The target is a phytase-like domain-containing protein from Planctomycetaceae.

Target sequence: MVKNRIGERRFLWLTVGIICGMCVSYFWPHEPAFAVATDRDGDRFAITTVPTKNGNAEGVFVLDFLTGRLQGAVLNSRTGKFTHAYFRNLAADFQVDPTAKPHYVIIPGDVNLPAQGRAQFAEGGLYVGEMSSGMVICYAFSFVFNNAPSAPQQLIPMDRFQFRQAQ

Starting minibinder: DKIIRAILRDDLAIKLTILQRRAQVQQRKQQRLQQLQEQPVTEQTQQEQQQLEQQIQQDFQQTEQLDRQIDRTYILLEK

Predicted structure:
């Protein structure tokens, strides 16, 4: 009598699926702060809001501490959709050693810069400090409510100062 | 176990170095794009602007792929 191996293979695959599902469920609930955020200089990401202009929504900016990528957008208050994409890689600006773990701090502030040529700046800007270089850089971004470029815009470094010697 | 983590850390450092160097190139392309936008519109400047926008978009997609690889390597290191 030939043994029915089809049932055994279905049982094996079902068992594997149940085990994988339980492993995923077990680790997912226990790891929402999954080392990604807590074991590496606190958080991997920071999020902040920046004023654009009175009567408009603020810009939202997210910094990835691992890569140095800073990305942002402004919510259009009339449509409820994000517009005005922004980006910049801060690791290049701070000349971060890729083998080291940079320590960024990001804070919004009012900068109220005058227009520069065709550029009309948001009223707010971003101050980013990096602890190993001891450098602070102020970033501005262009904002015209009714003129959202189709391509992402780069943040503009306005000035920098060193608050401690580089490590 | 320690050997595997050392290999992953080396891989992560290489990828972060590549990402940073690509960012420098992308910043130069963005500066050129801004310069073109301030010049008078001609057929030559429009063609160069379109080429540059396509290159920037392609670079952005390649950078997103690299970012996903970095994220995966980082998650493996957290174990």
């Amino acid at each position: 009598m030939v043994k029915n191996r089809i049932g055994e293979r279905r049982f094996l695959w079902l068992t594997v699926g149940i085990i994988c599902g339980m492993c995923v469920s077990y680790f997912w609930p226990h790891e929402p702060a999954f080392a990604v955020a807590t074991d590496r200089d606190g958080d991997r990401f920071a999020i902040t809001t920046v004023p654009t202009k009175n009567g408009n929504a603020e810009g939202v900016f997210v910094l990835d501490f691992l890569t140095g990528r800073l990305q942002g957008a402004v919510l259009n208050s009339r449509t409820g959709k994000f517009t005005h994409a922004y980006f910049r890689n801060l690791a290049a600006d701070f000349q971060v050693d890729p083998t080291a773990k940079p320590h960024y701090v990001i804070i919004p502030g009012d900068v109220n810069l005058p227009a520069q040529g065709r550029a009309q700046f948001a009223e707010g800007g971003l101050y980013v400090g990096e602890m190993s270089s001891g450098m602070v850089i102020c970033y501005a971004f262009s904002f015209v409510f009714n003129n959202a470029p189709s391509a992402p815009q780069q943040l503009i470094p306005m000035d920098r100062f060193q608050f401690r010697q580089a490590q | 176990d320690k050997i595997i983590r050392a290999i992953l850390r080396d891989d992560l450092a290489i990828k972060l170095t590549i990402l940073q160097r690509r960012a420098q190139v992308q910043q130069r392309k963005q500066q050129r794009l801004q310069q073109l936008q301030e010049q008078p519109v001609t057929e030559q400047t429009q063609q160069e602007q379109q080429q540059l926008e396509q290159q920037i978009q392609q670079d952005f997609q390649q950078t997103e792929q690299l970012d996903r690889q970095i994220d995966r390597t980082y998650i493996l290191l957290e174990k």

All structures and outcomes here come from computation, and none has been measured in an experiment.

## Gln27 to Asn

Is the Gln27 to Asn mutant, in the binder's first helix, predicted to bind the target worse? No, better. Gln27 rests against the target's Arg88. Asn keeps that contact and adds hydrogen bonds to the target's Asp93 and Gln154, so the shorter side chain probably places its amide better. This mutant becomes the best design so far.

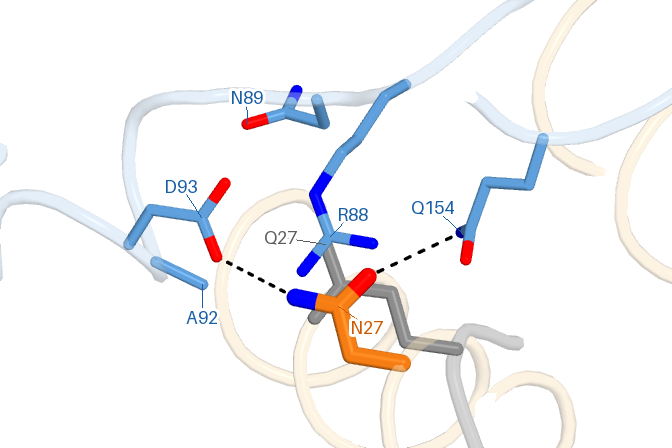
Gln27 to Asn near the target's Arg88, Asp93 and Gln154, with the old side chain gray, the new one orange and target residues blue. In every panel, a dashed line is a polar contact in that particular model; the discussion ignores those that don't recur across predictions.

## Asp71 to Leu

In the second helix, is Asp71 to Leu predicted to bind better than the best design so far, worse, or the same? Worse. Asp71 forms a salt bridge with the target's Arg44, whereas nonpolar Leu finds no lasting partner. The binder's Leu16 also loses touch with the target's Leu66 and Thr67, and Asn27 loses its bond to the target's Gln154. Asp71 stays.

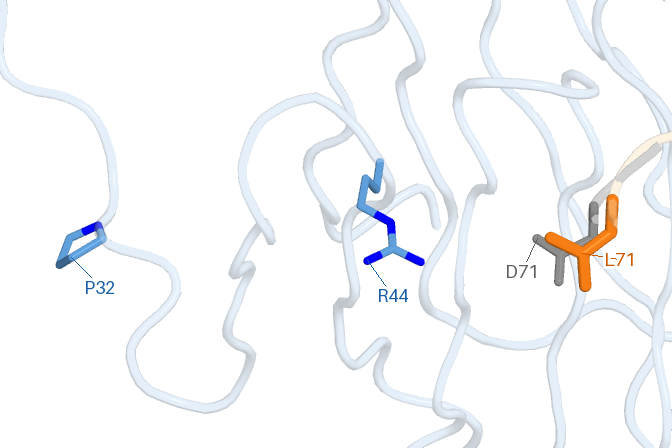
Asp71 to Leu, with the target's Pro32 and Arg44.

## Leu19 to Tyr

What happens to predicted binding with Leu19 to Tyr, in the first helix? It weakens. Both side chains lie against the target's Thr67, but in the mutant the binder's Gln20 loses contact with the target's Ala92, and the binder's Asp67 sits near the target's like-charged Asp64. The bulky ring may disturb the surrounding fit. Leu19 stays.

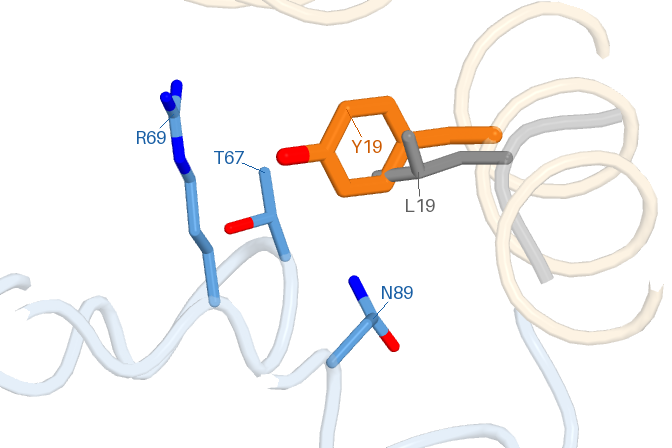
Leu19 to Tyr, with the target's Thr67, Arg69 and Asn89.

## Glu78 to Arg

Is Glu78 to Arg, at the end of the second helix, expected to weaken binding? No, it binds about equally in the model. Although Glu78 pairs with the target's Arg40 in the starting design, it has no stable contact in the best design so far. Neither does Arg, which may explain why reversing the charge matters so little. Glu78 stays.

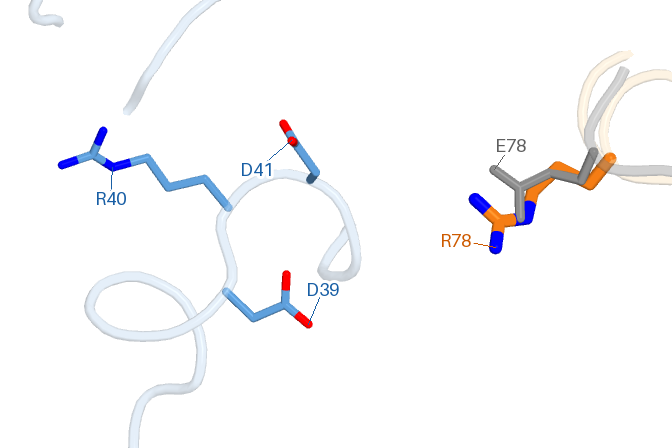
Glu78 to Arg, with the target's Asp39, Arg40 and Asp41.

## Asp67 to Tyr

Does Asp67 to Tyr, in the second helix, leave predicted binding better, worse, or the same? Better. Asp67 makes a salt bridge with the target's Arg69. Tyr gives up the charge pairing but still lies against Arg69, reaches the target's Thr67 and hydrogen bonds to its Asn89. A broad ring with a polar tip seems to suit this patch, even though the binder's Gln37 loses a backbone hydrogen bond to the target's Arg118. Tyr67 joins Asn27 in the best design so far.

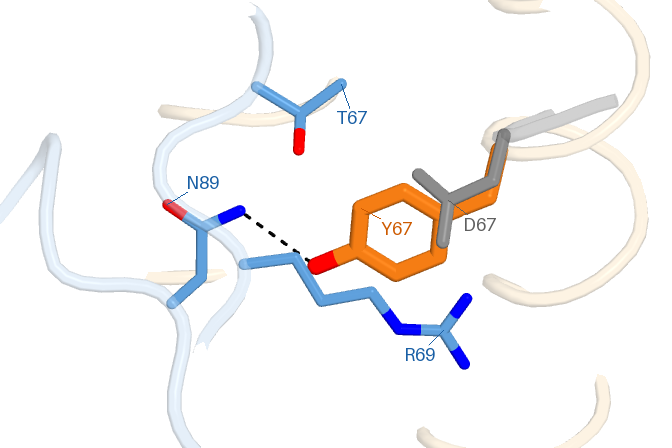
Asp67 to Tyr, with the target's Thr67, Arg69 and Asn89.

## Tyr74 to His

What does Tyr74 to His, late in the second helix, do to predicted binding? Very little. Tyr74 touches the target's Arg44 and Leu66, while the smaller His keeps only Leu66. The ring's contact with Arg44 therefore seems dispensable. Tyr74 stays.

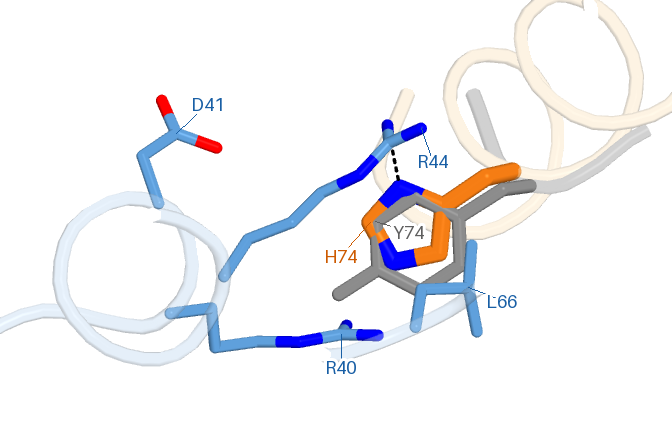
Tyr74 to His, with the target's Arg40, Asp41, Arg44 and Leu66.

## Gln30 to Leu

Will Gln30 to Leu, in the first helix, bind worse in the model? Yes, worse. Gln30 sits against the target's Gln154, and Leu touches both that residue and the target's Phe87. However, the binder shifts position, and its Phe60 comes away from the target's Pro152. The added hydrophobic contact may come at the expense of the wider fit. Gln30 stays.

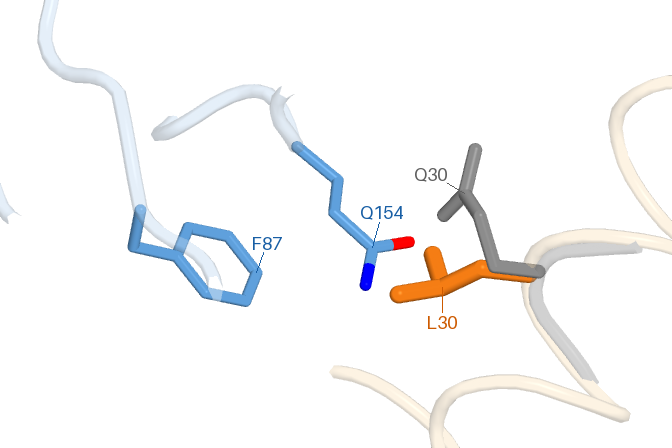
Gln30 to Leu near the target's Phe87 and Gln154, with the old binder laid onto the new pose.

## Leu19 to Ile

Back at position 19, is predicted binding better, worse, or the same with Leu19 to Ile? About the same. Leu rests on the target's Thr67, whereas Ile only grazes Thr67 and Asn89. Together with the Tyr mutant, this suggests that avoiding bulk matters more here than close packing. Leu19 stays.

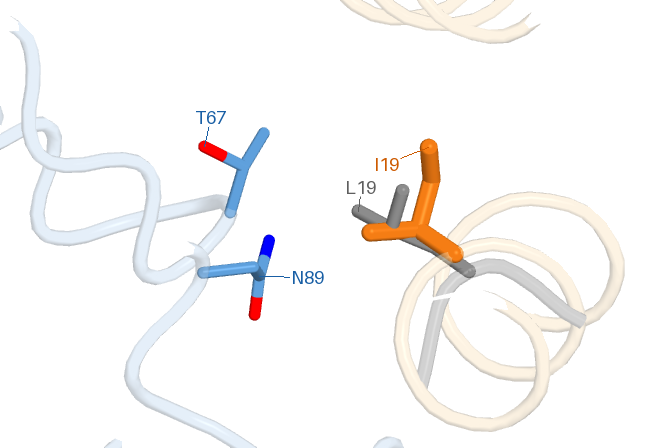
Leu19 to Ile, with the target's Thr67 and Asn89.

## Tyr67 to Val

How does predicted binding respond to Tyr67 to Val? It gets weaker. Val still touches the target's Arg69, but loses the contact with its Thr67 and the hydrogen bond to its Asn89. The binder's Asp71 also ends up near the target's like-charged Asp64. Tyr's advantage over both Asp and Val probably comes from its reach and its hydroxyl. Tyr67 stays.

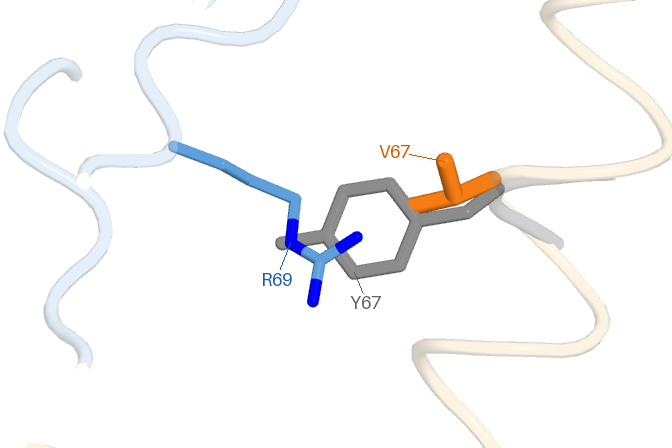
Tyr67 to Val near the target's Arg69, with the old binder laid onto the new pose.

## Asp71 to Leu alongside Tyr67

With Tyr67 now in place, is Asp71 to Leu predicted to bind worse? Yes, far worse. Leu cannot replace Asp's salt bridge to the target's Arg44, and the mutant has no reliably predicted position on the target, so its contacts cannot be interpreted. Both Leu mutants suggest that Arg44 needs a polar partner. Asp71 stays.

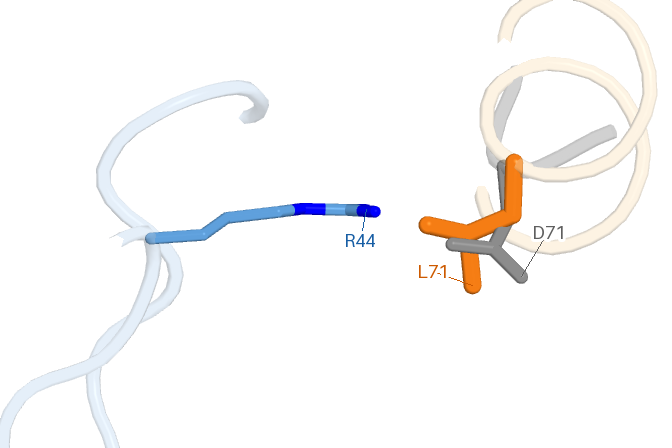
Asp71 to Leu near the target's Arg44, with the mutant laid onto the earlier design's pose.

## Gln24 to Leu

Is Gln24 to Leu, in the first helix, expected to bind better, worse, or the same? About the same. Gln24 only brushes the target's Ala92, while Leu settles against it, and the binder's Gln37 regains its backbone hydrogen bond to the target's Arg118. These additions apparently count for little. Gln24 stays.

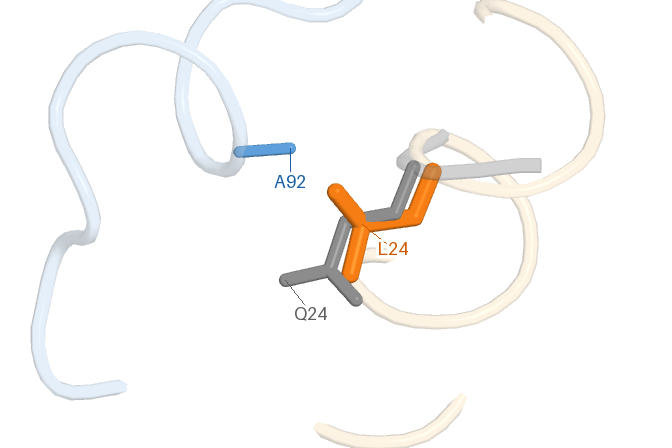
Gln24 to Leu, with the target's Ala92.

## Thr63 to Asp

What happens to predicted binding with Thr63 to Asp, in the second helix? It improves. Neither side chain holds a steady contact with the target. Elsewhere, the binder's Ile56 gains contact with the target's Phe87, and Leu19 leaves the target's Thr67. The effect may be indirect, as the contacts offer no clear explanation. Asp63 joins Asn27 and Tyr67 in the best design so far.

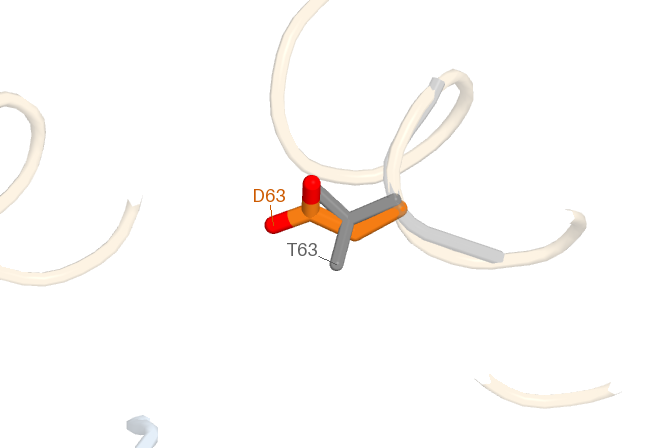
Thr63 to Asp, with the old binder laid onto the new pose and no target residue close enough to be drawn.

## Gln20 to Tyr

Does Gln20 to Tyr, in the first helix, weaken predicted binding? No, it is about equal. Gln20 lies against the target's Ala91 and Ala92 and hydrogen bonds to the backbone of its Val96. Tyr loses that bond but keeps both alanines and reaches the target's Pro98. The binder's Thr17 leaves Pro98, while its Ala13 and Leu16 meet the target's Thr99. Broader packing may offset the missing bond. Gln20 stays.

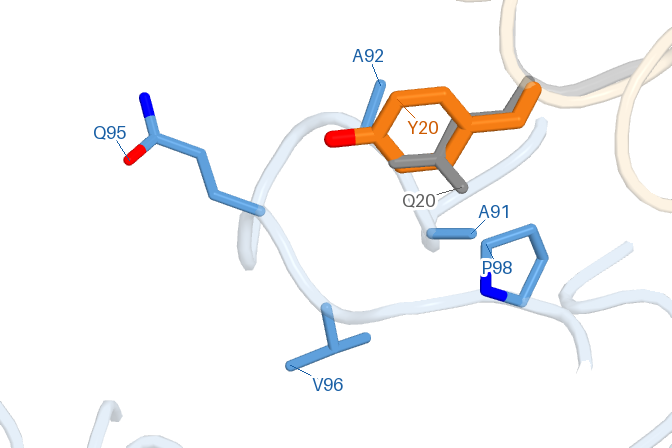
Gln20 to Tyr, with the target's Ala91, Ala92, Gln95, Val96 and Pro98.

## Gln20 to Val

Is the Gln20 to Val mutant better, worse, or the same for predicted binding? Worse. Val touches the target's Ala92 and Pro98, but loses both its Ala91 and the hydrogen bond to its Val96. Among other changes, the binder's Asn27 stops packing against the target's Arg88. Unlike Tyr, Val seems too short to compensate for the lost bond. Gln20 stays.

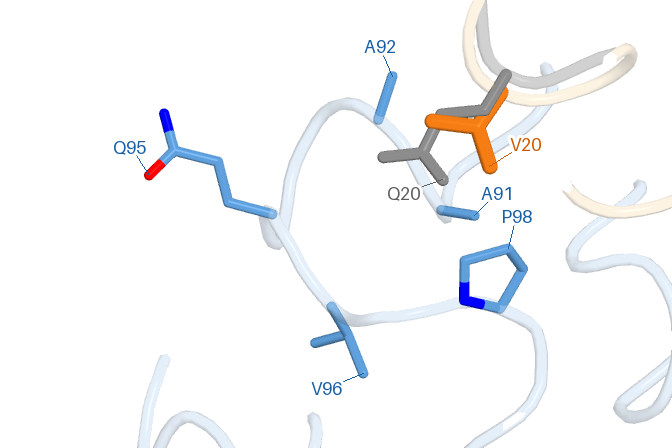
Gln20 to Val, with the target's Ala91, Ala92, Gln95, Val96 and Pro98.

## Asp71 to Asn

What becomes of predicted binding with Asp71 to Asn? It is roughly unchanged. The salt bridge to the target's Arg44 becomes a hydrogen bond. Since Asn is tolerated and Leu is not, a polar contact appears to matter more than the negative charge. Asp71 stays.

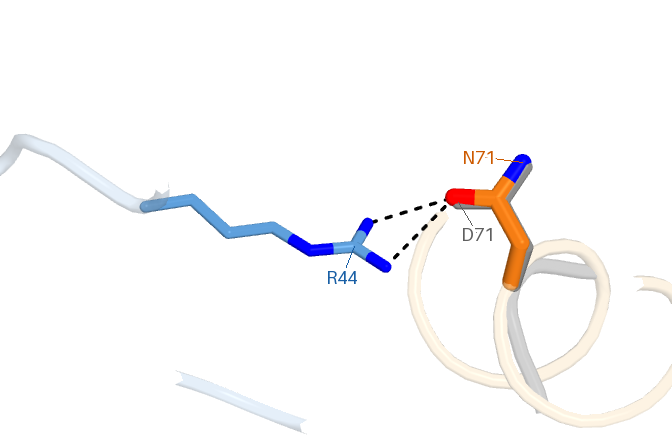
Asp71 to Asn, with the target's Arg44.

## What this target wants

The best design overall carries Gln27 to Asn, Thr63 to Asp and Asp67 to Tyr, and is predicted to bind far better than the starting design, with a confidently modelled interface.

Final sequence: DKIIRAILRDDLAIKLTILQRRAQVQNRKQQRLQQLQEQPVTEQTQQEQQQLEQQIQQDFQQDEQLYRQIDRTYILLEK

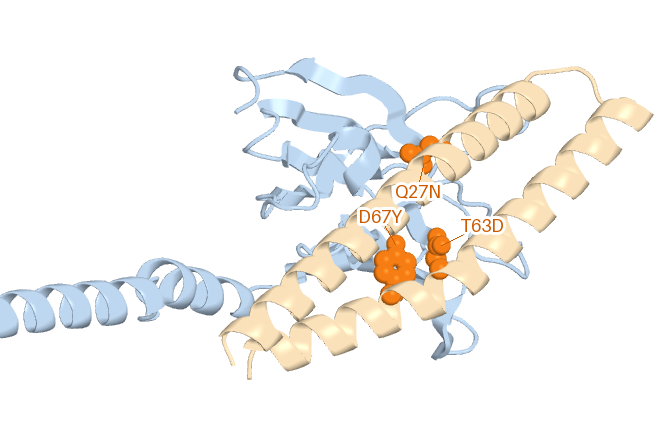
The whole final complex, with the target pale blue, the binder pale orange and the side chains that differ from the start as orange spheres.

On the binder's first helix, the predictions favor Asn at position 27, a short amide that hydrogen bonds to the target's Arg88 and Asp93 in the final model. Position 20 suits a side chain that reaches the target's Ala91 and Ala92, either Gln with its hydrogen bond or Tyr with its broad ring. Leu or Ile serves at position 19, and Gln is preferred to Leu at 30.

On the second helix, they favor Tyr at 67, spanning the target's Thr67, Arg69 and Asn89, and Asp or Asn at 71 to partner the target's Arg44. Asp at 63 helps for unclear reasons. The binder's Leu16, Ile56, Phe60 and Ile70 supply hydrophobic packing, though none was varied, while positions 24, 74 and 78 tolerate the mutations tried.

The predictions argue against Tyr at binder position 19, short Val at 20 or 67, Leu at 30 and, most strongly, Leu at 71, where the target's Arg44 appears to need a polar neighbor.